Scientist: The target is a CHC2 zinc finger protein from Desulfuromonadales: MTGERQEWDQEVSARHAVEKVATDLGLQKEGEHYFCPGCQPLGKGNPELAIKQGRFRCFACGAEGDVVGLVKLARHSDLQGAIAWLEKETGEKS

The starting antibody Fv is: VH: QVQLVESGPEMRKPGESLKISCKTSGYSLDDHVFAWVRQLPGKGLQWMGIIDEELDYIRYHPSVQGHVTMSTDSSLTTAYLQWSSLKASDTGIYYCARRSYDEDTGFYSWSWGQGTLVTVSS VL: DIQLTQSPDSLAVSLGERATINCKSSQSLFLKANNKNYLAWYQHKSGQPPKLLFFWASTRASGVSDRFSGSGSGTDFTLTIDNLQAEDVALYYCQHLLGPIKNFGQGTKLEIK

Modelled complex:
């Protein structure tokens, strides 16, 4: 009863968190994809970064990961800096 | 080991339709990225496109955009390449590839199918 | 699109000697974000699928002989085969990996002289 609902809720929440973080980072979306902050910093051409199920993947440069990885890529930070940014911007505390 | 088995050789006339397949056998991890590469007579390897339907991502090389369609089955284990109207210039060998992760190098490489010969002539 | 030009189009090299194949890119393949050159080398023998030799320009793929080496950066890259063996007869391609369309060079045919 509750196990399936919890897994569904976690999946939905993780997906929304990455998309929200992409917005908070200022990534531009065109259609279903984003301009990759690593290889498309000027937003030219077609957006090549996809986000789904709590993960991102850039099909142009191969960058991929979760929400922390996206912050690391966009802000050029280490793990600790990315987590600190996330806690400040999303209001989450750990 | 991941193995890709492409459908057998095809002979067609210009204007006919065709759908060829590339089936993954064995265990497939978490990567569902396929690509197609062709070799036309007297030419080298040509990138055709990349598809990941799990991430709603498809990109065609401009030379085949609007002429071919890439797709996958619902289980993401079989890739397809299809033409609604073949041209004689489509004659060639078509390789499918599936992305696979090499833990030793940390690099994504391709596992390749054996190639499908497509012959289009009147 | 990024264009790749290989040279020579073909070469014949004696057994035991060195073969050198060059690849020039119309744009830099160096991505500052991760300090990588997005260039791969492939060997393609008739009747077989392509075989990866190098990625990131100079990183050897698994199972590739140490007689092969890859080098270069930016726009100029080189594949070198030392102590050439009969089994090295093949077509060789560079491929860029930077961008959604991952074009190959036109290929280089290597033969035994």

How does it sit?

Colleague: The structures and outcomes here are all computed, not measured. Numbering runs sequentially along each chain. Heavy-chain CDR-H2 lays L55 and Y57 against target F59, amid salt bridges: heavy-chain D31 and D52 to target R57, heavy-chain D56 to target K52, and heavy-chain R59 to target E48. The light chain meets the loops around target C39 and C61.

Scientist: How does binding shift, if at all, with heavy-chain D52->E/Y57->F?

Colleague: Predicted binding shifts far downward. The longer glutamate loses the salt bridge to target R57, while phenylalanine keeps tyrosine's packing but cannot hydrogen-bond to target E48. This variant doesn't separate the two losses.

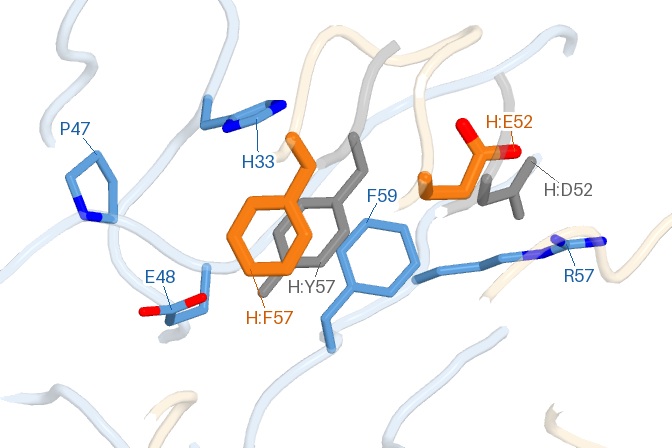
Heavy-chain D52->E/Y57->F near target E48, R57 and F59, with old side chains gray, new ones orange and target residues blue. These views use one predicted model apiece and draw its polar contacts as dashes; a bond that most other predictions lack is treated as absent in the text.

Scientist: Would light-chain K102->I be preferred over the incumbent?

Colleague: No, the starting design is predicted to bind better. Lysine hydrogen-bonds to the backbone of target F59. Isoleucine has no side-chain donor and finds no lasting contact, which may explain the decline.

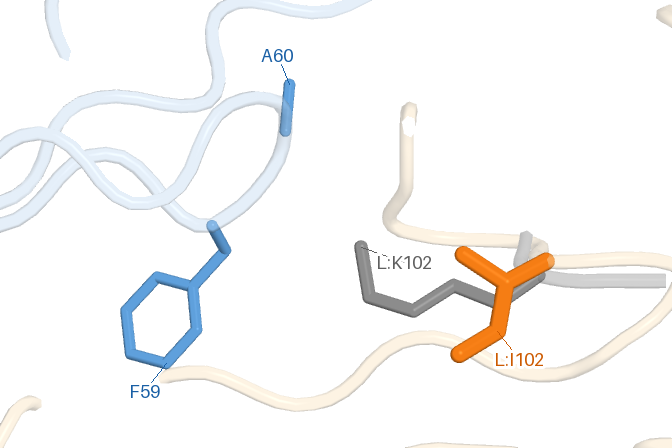
Light-chain K102->I near target F59 and A60.

Scientist: For heavy-chain E54->Y/L55->P, which way does binding move?

Colleague: Steeply downward in the prediction, with no reliable placement on the target. Glutamate had a backbone hydrogen bond with target K52, and leucine lay against target A50, K52, R57 and F59. Proline might distort the loop, though either mutation could be responsible.

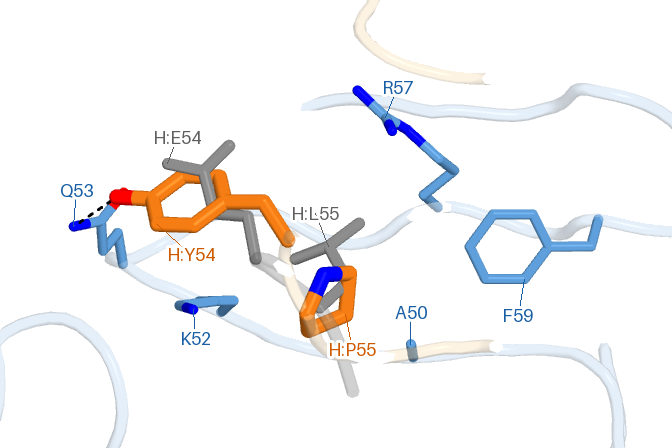
Heavy-chain E54->Y/L55->P near target A50, K52, R57 and F59.

Scientist: Give me a call on heavy-chain V33->E/R99->Q with light-chain G99->V: keep, cut or indifferent?

Colleague: Cut; modelled binding worsens. Glutamine removes a positive charge near target R57, and glutamate forms a salt bridge to that arginine, but heavy-chain D31 and D52 lose theirs. Light-chain V99 also loses glycine's backbone hydrogen bond with target A60. The new bridge apparently doesn't cover these costs.

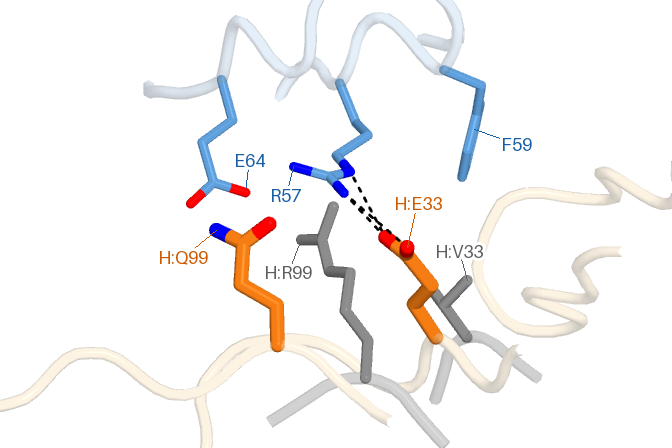
Heavy-chain V33->E/R99->Q near target R57, F59 and E64.

Scientist: Does binding shift with heavy-chain E53->Y plus light-chain G99->N/K102->R?

Colleague: It is predicted to fall sharply, leaving no dependable pose. The glutamate only grazed target K52, whereas both light-chain residues hydrogen-bonded to the target backbone, at A60 and F59. Larger replacements may disturb that fit, but none is tested alone.

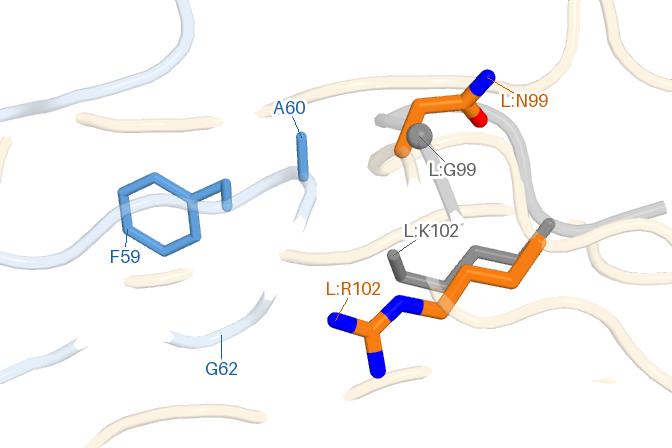
Light-chain G99->N/K102->R near target F59, A60 and G62.

Scientist: Would heavy-chain D56->S/Y57->N with light-chain G99->D be preferred?

Colleague: No, the incumbent is expected to bind far better. The mutations remove an acid paired with target K52, a ring against target H33, E48 and F59, and a glycine bonded to target A60. The variant's placement is too uncertain to show what replaces them.

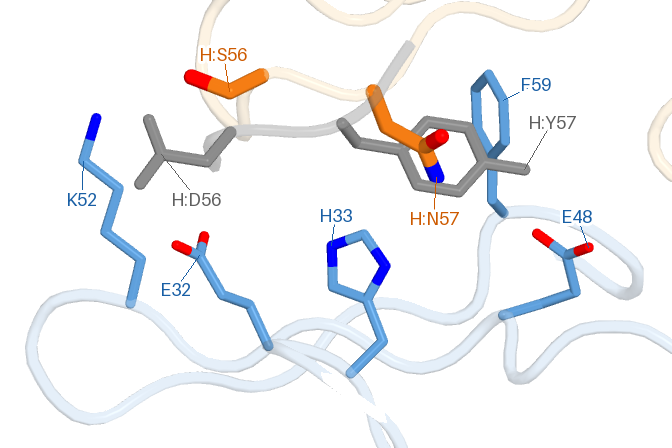
Heavy-chain D56->S/Y57->N near target H33, E48, K52 and F59.

Scientist: For heavy-chain L55->W/Y57->F, what is the direction of any change?

Colleague: Upward: predicted binding improves, and this becomes the incumbent. Tryptophan keeps leucine's partners and adds target I51, R55 and F56, while phenylalanine retains tyrosine's packing. Broader coverage of the target's strands plausibly outweighs the lost hydrogen bonds, including that of light-chain K102, though tryptophan's share isn't isolated.

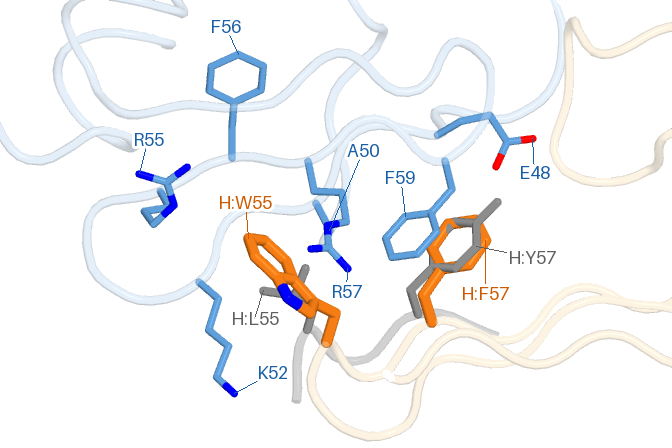
Heavy-chain L55->W/Y57->F near target E48, K52, R55, F56 and F59.

Scientist: Keep, cut or indifferent on heavy-chain V33->T?

Colleague: Keep; computed binding improves, so threonine joins the incumbent. Both residues only brush target R57 and F59, so the contacts don't explain the gain. A small polar group may suit the arginine's surroundings.

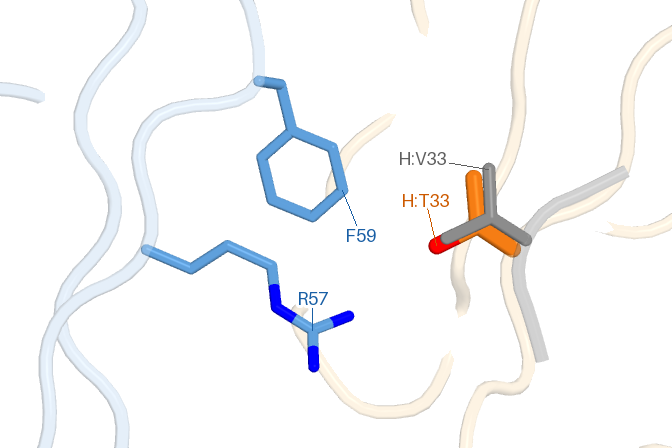
Heavy-chain V33->T near target R57 and F59.

Scientist: How does binding respond to heavy-chain D52->T?

Colleague: It shifts downward in the prediction. Threonine still rests against target F59 but cannot form aspartate's salt bridge with target R57. Heavy-chain T33 gains a hydrogen bond to that arginine, apparently an inadequate substitute for the charge pair.

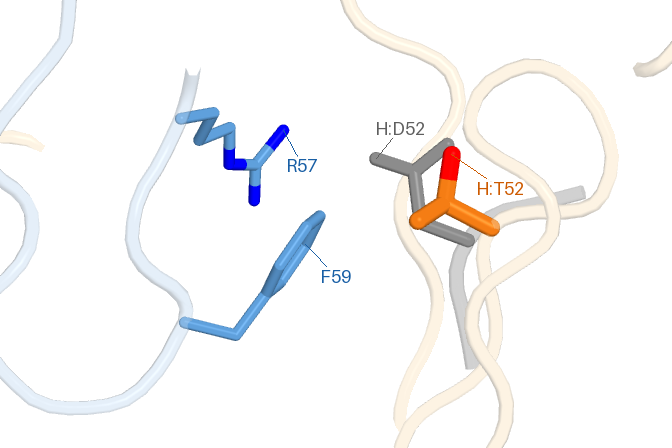
Heavy-chain D52->T near target R57 and F59.

Scientist: Would heavy-chain D52->T with light-chain L97->W be preferred over the incumbent?

Colleague: No, the incumbent has better predicted binding. The bridge to target R57 is again missing, the likely cause, and the tryptophan only skims target A60 and C61 despite its size.

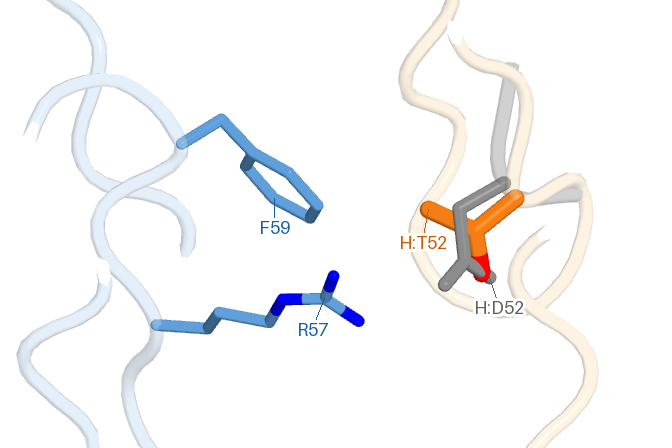
Heavy-chain D52->T beside target R57 and F59.

Scientist: Which direction does binding take with heavy-chain F57->Q?

Colleague: No clear change is predicted, so phenylalanine stays. Glutamine holds on to target F59 but gives up packing with target H33 and E48. Contacts elsewhere come and go, perhaps compensating, so a ring seems dispensable in this setting.

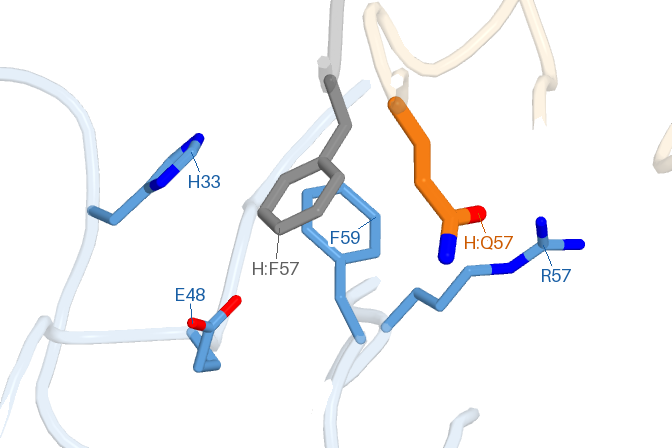
Heavy-chain F57->Q near target H33, E48, R57 and F59.

Scientist: What's your call on heavy-chain E54->D/D56->G with light-chain A33->Y?

Colleague: Keep; modelled binding improves, and all three enter the incumbent. Heavy-chain D54 forms a salt bridge with target K52, which glutamate was only grazing, and heavy-chain G56 makes a backbone hydrogen bond with target H33. The tyrosine extends alanine's contact with target G38 to C61 and L73. Any of these could contribute.

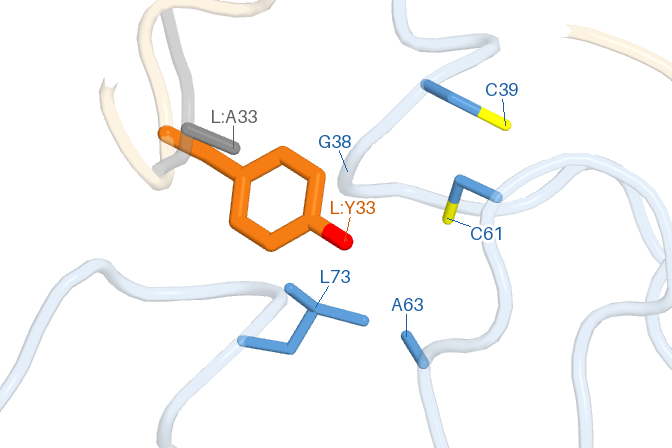
Light-chain A33->Y near target G38, C61 and L73.

Scientist: How does binding shift, if at all, with heavy-chain W55->D?

Colleague: Far downward, by prediction, and no trustworthy pose emerges. Tryptophan spread across the target's strands and reached F59. A small, charged aspartate is costly to bury and probably cannot replace that broad contact.

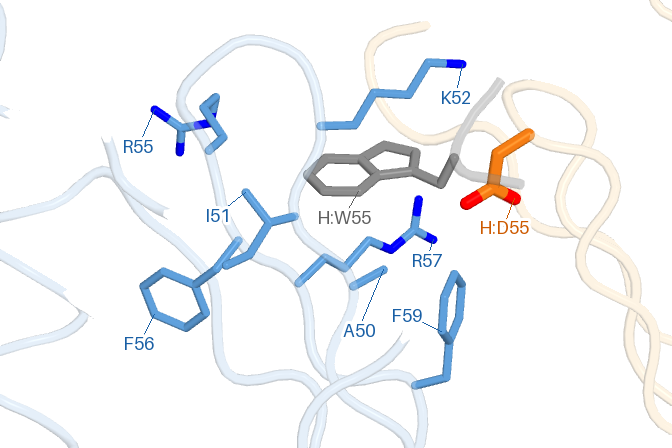
Heavy-chain W55->D near target A50, I51, K52, R55, F56, R57 and F59.

Scientist: Would light-chain L97->Y be preferred for engaging the target?

Colleague: No; neither is predicted to bind better, so leucine stays. Both side chains make only glancing contact with target A60, suggesting that extra bulk finds little to engage.

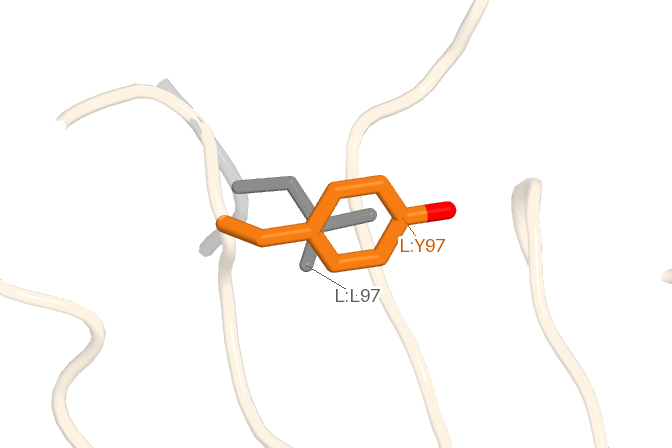
Light-chain L97->Y, with no target residue close enough to draw.

Scientist: For heavy-chain W55->K with light-chain L31->A/Y33->N, which way does binding go?

Colleague: Downward: computed binding deteriorates greatly, with no credible placement. The variant removes the tryptophan from the target's strands and shrinks the side chains covering target G38, C39, C61 and L73. Lost packing is a reasonable explanation, though the blame can't be divided.

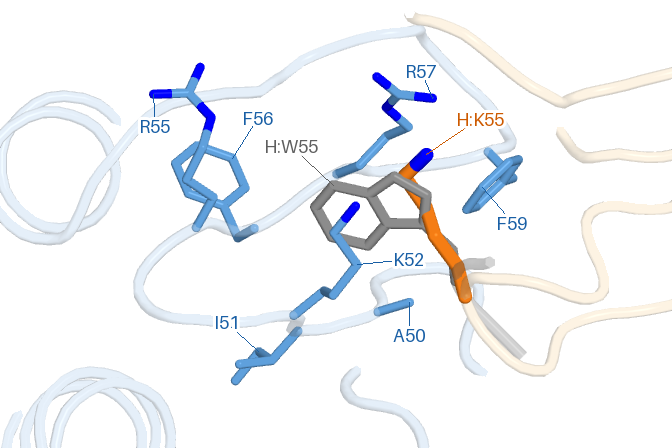
Heavy-chain W55->K, laid onto the incumbent's pose, near target A50, K52, R55, R57 and F59.

Scientist: Keep, cut or indifferent on heavy-chain T33->I with light-chain Y33->L?

Colleague: Cut; expected binding worsens. Isoleucine adds contact with target R57 but puts a nonpolar group beside its charge. Leucine retains target G38 and L73 while losing C61. Either change might account for the decline.

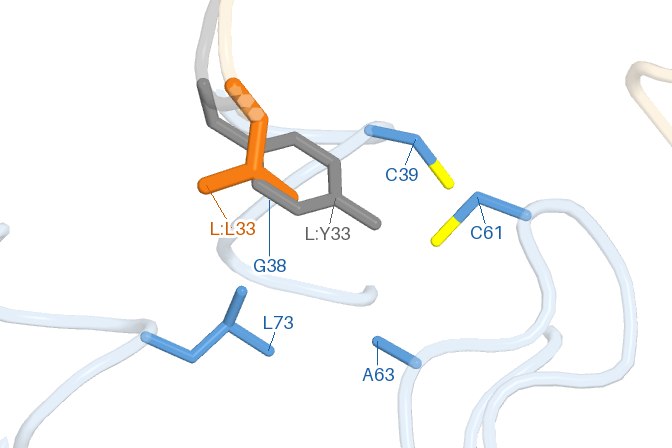
Light-chain Y33->L near target G38, C61 and L73.

Scientist: Does binding shift with heavy-chain G56->S/Y108->D?

Colleague: It doesn't shift appreciably in the prediction, and the incumbent stands. Serine preserves the backbone hydrogen bond with target H33. Aspartate loses tyrosine's packing and hydrogen bond with target E64 and merely brushes target G62, suggesting that those contacts matter little, unless serine compensates.

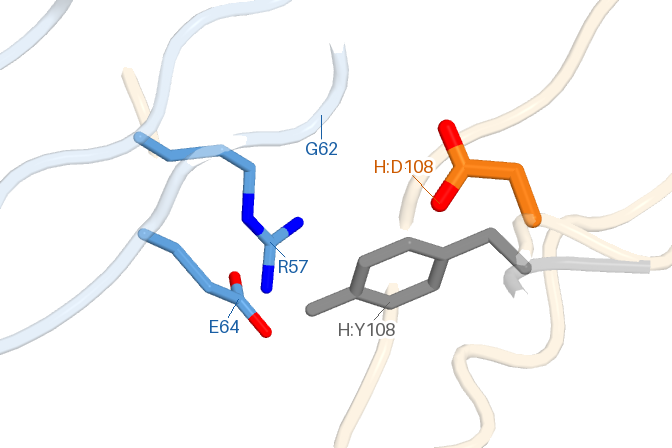
Heavy-chain Y108->D near target R57, G62 and E64.

Scientist: Which design is best overall?

Colleague: The one carrying heavy-chain V33->T/E54->D/L55->W/D56->G/Y57->F and light-chain A33->Y, predicted to bind far better than the start, with a confidently modelled interface: VH: QVQLVESGPEMRKPGESLKISCKTSGYSLDDHTFAWVRQLPGKGLQWMGIIDEDWGFIRYHPSVQGHVTMSTDSSLTTAYLQWSSLKASDTGIYYCARRSYDEDTGFYSWSWGQGTLVTVSS VL: DIQLTQSPDSLAVSLGERATINCKSSQSLFLKYNNKNYLAWYQHKSGQPPKLLFFWASTRASGVSDRFSGSGSGTDFTLTIDNLQAEDVALYYCQHLLGPIKNFGQGTKLEIK

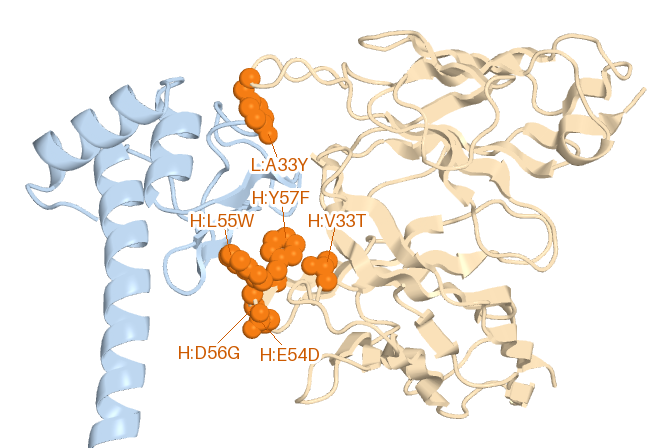
The final complex, with the target pale blue, the binder pale orange and side chains differing from the start as orange spheres.

Scientist: What does this target want from a binder?

Colleague: The predictions favor a broad aromatic side chain at heavy-chain 55, lying across the target's strands, with acids nearby: heavy-chain D52 and D31 for target R57, and D54 for target K52. Single mutations support heavy-chain W55, D52 and the small polar T33. Heavy-chain D54 and G56 are favored only as a group with light-chain Y33, whose ring spans target G38, C61 and L73. The predictions also favor retaining light-chain K102 and, less certainly, G99 beside the target's F59 and A60 backbone.

Heavy-chain 57 and 108 appear more tolerant, and enlarging light-chain 97 brings no evident benefit. The changes to avoid, by these predictions, are charge or proline at heavy-chain 55, and lengthening or neutralizing heavy-chain D52.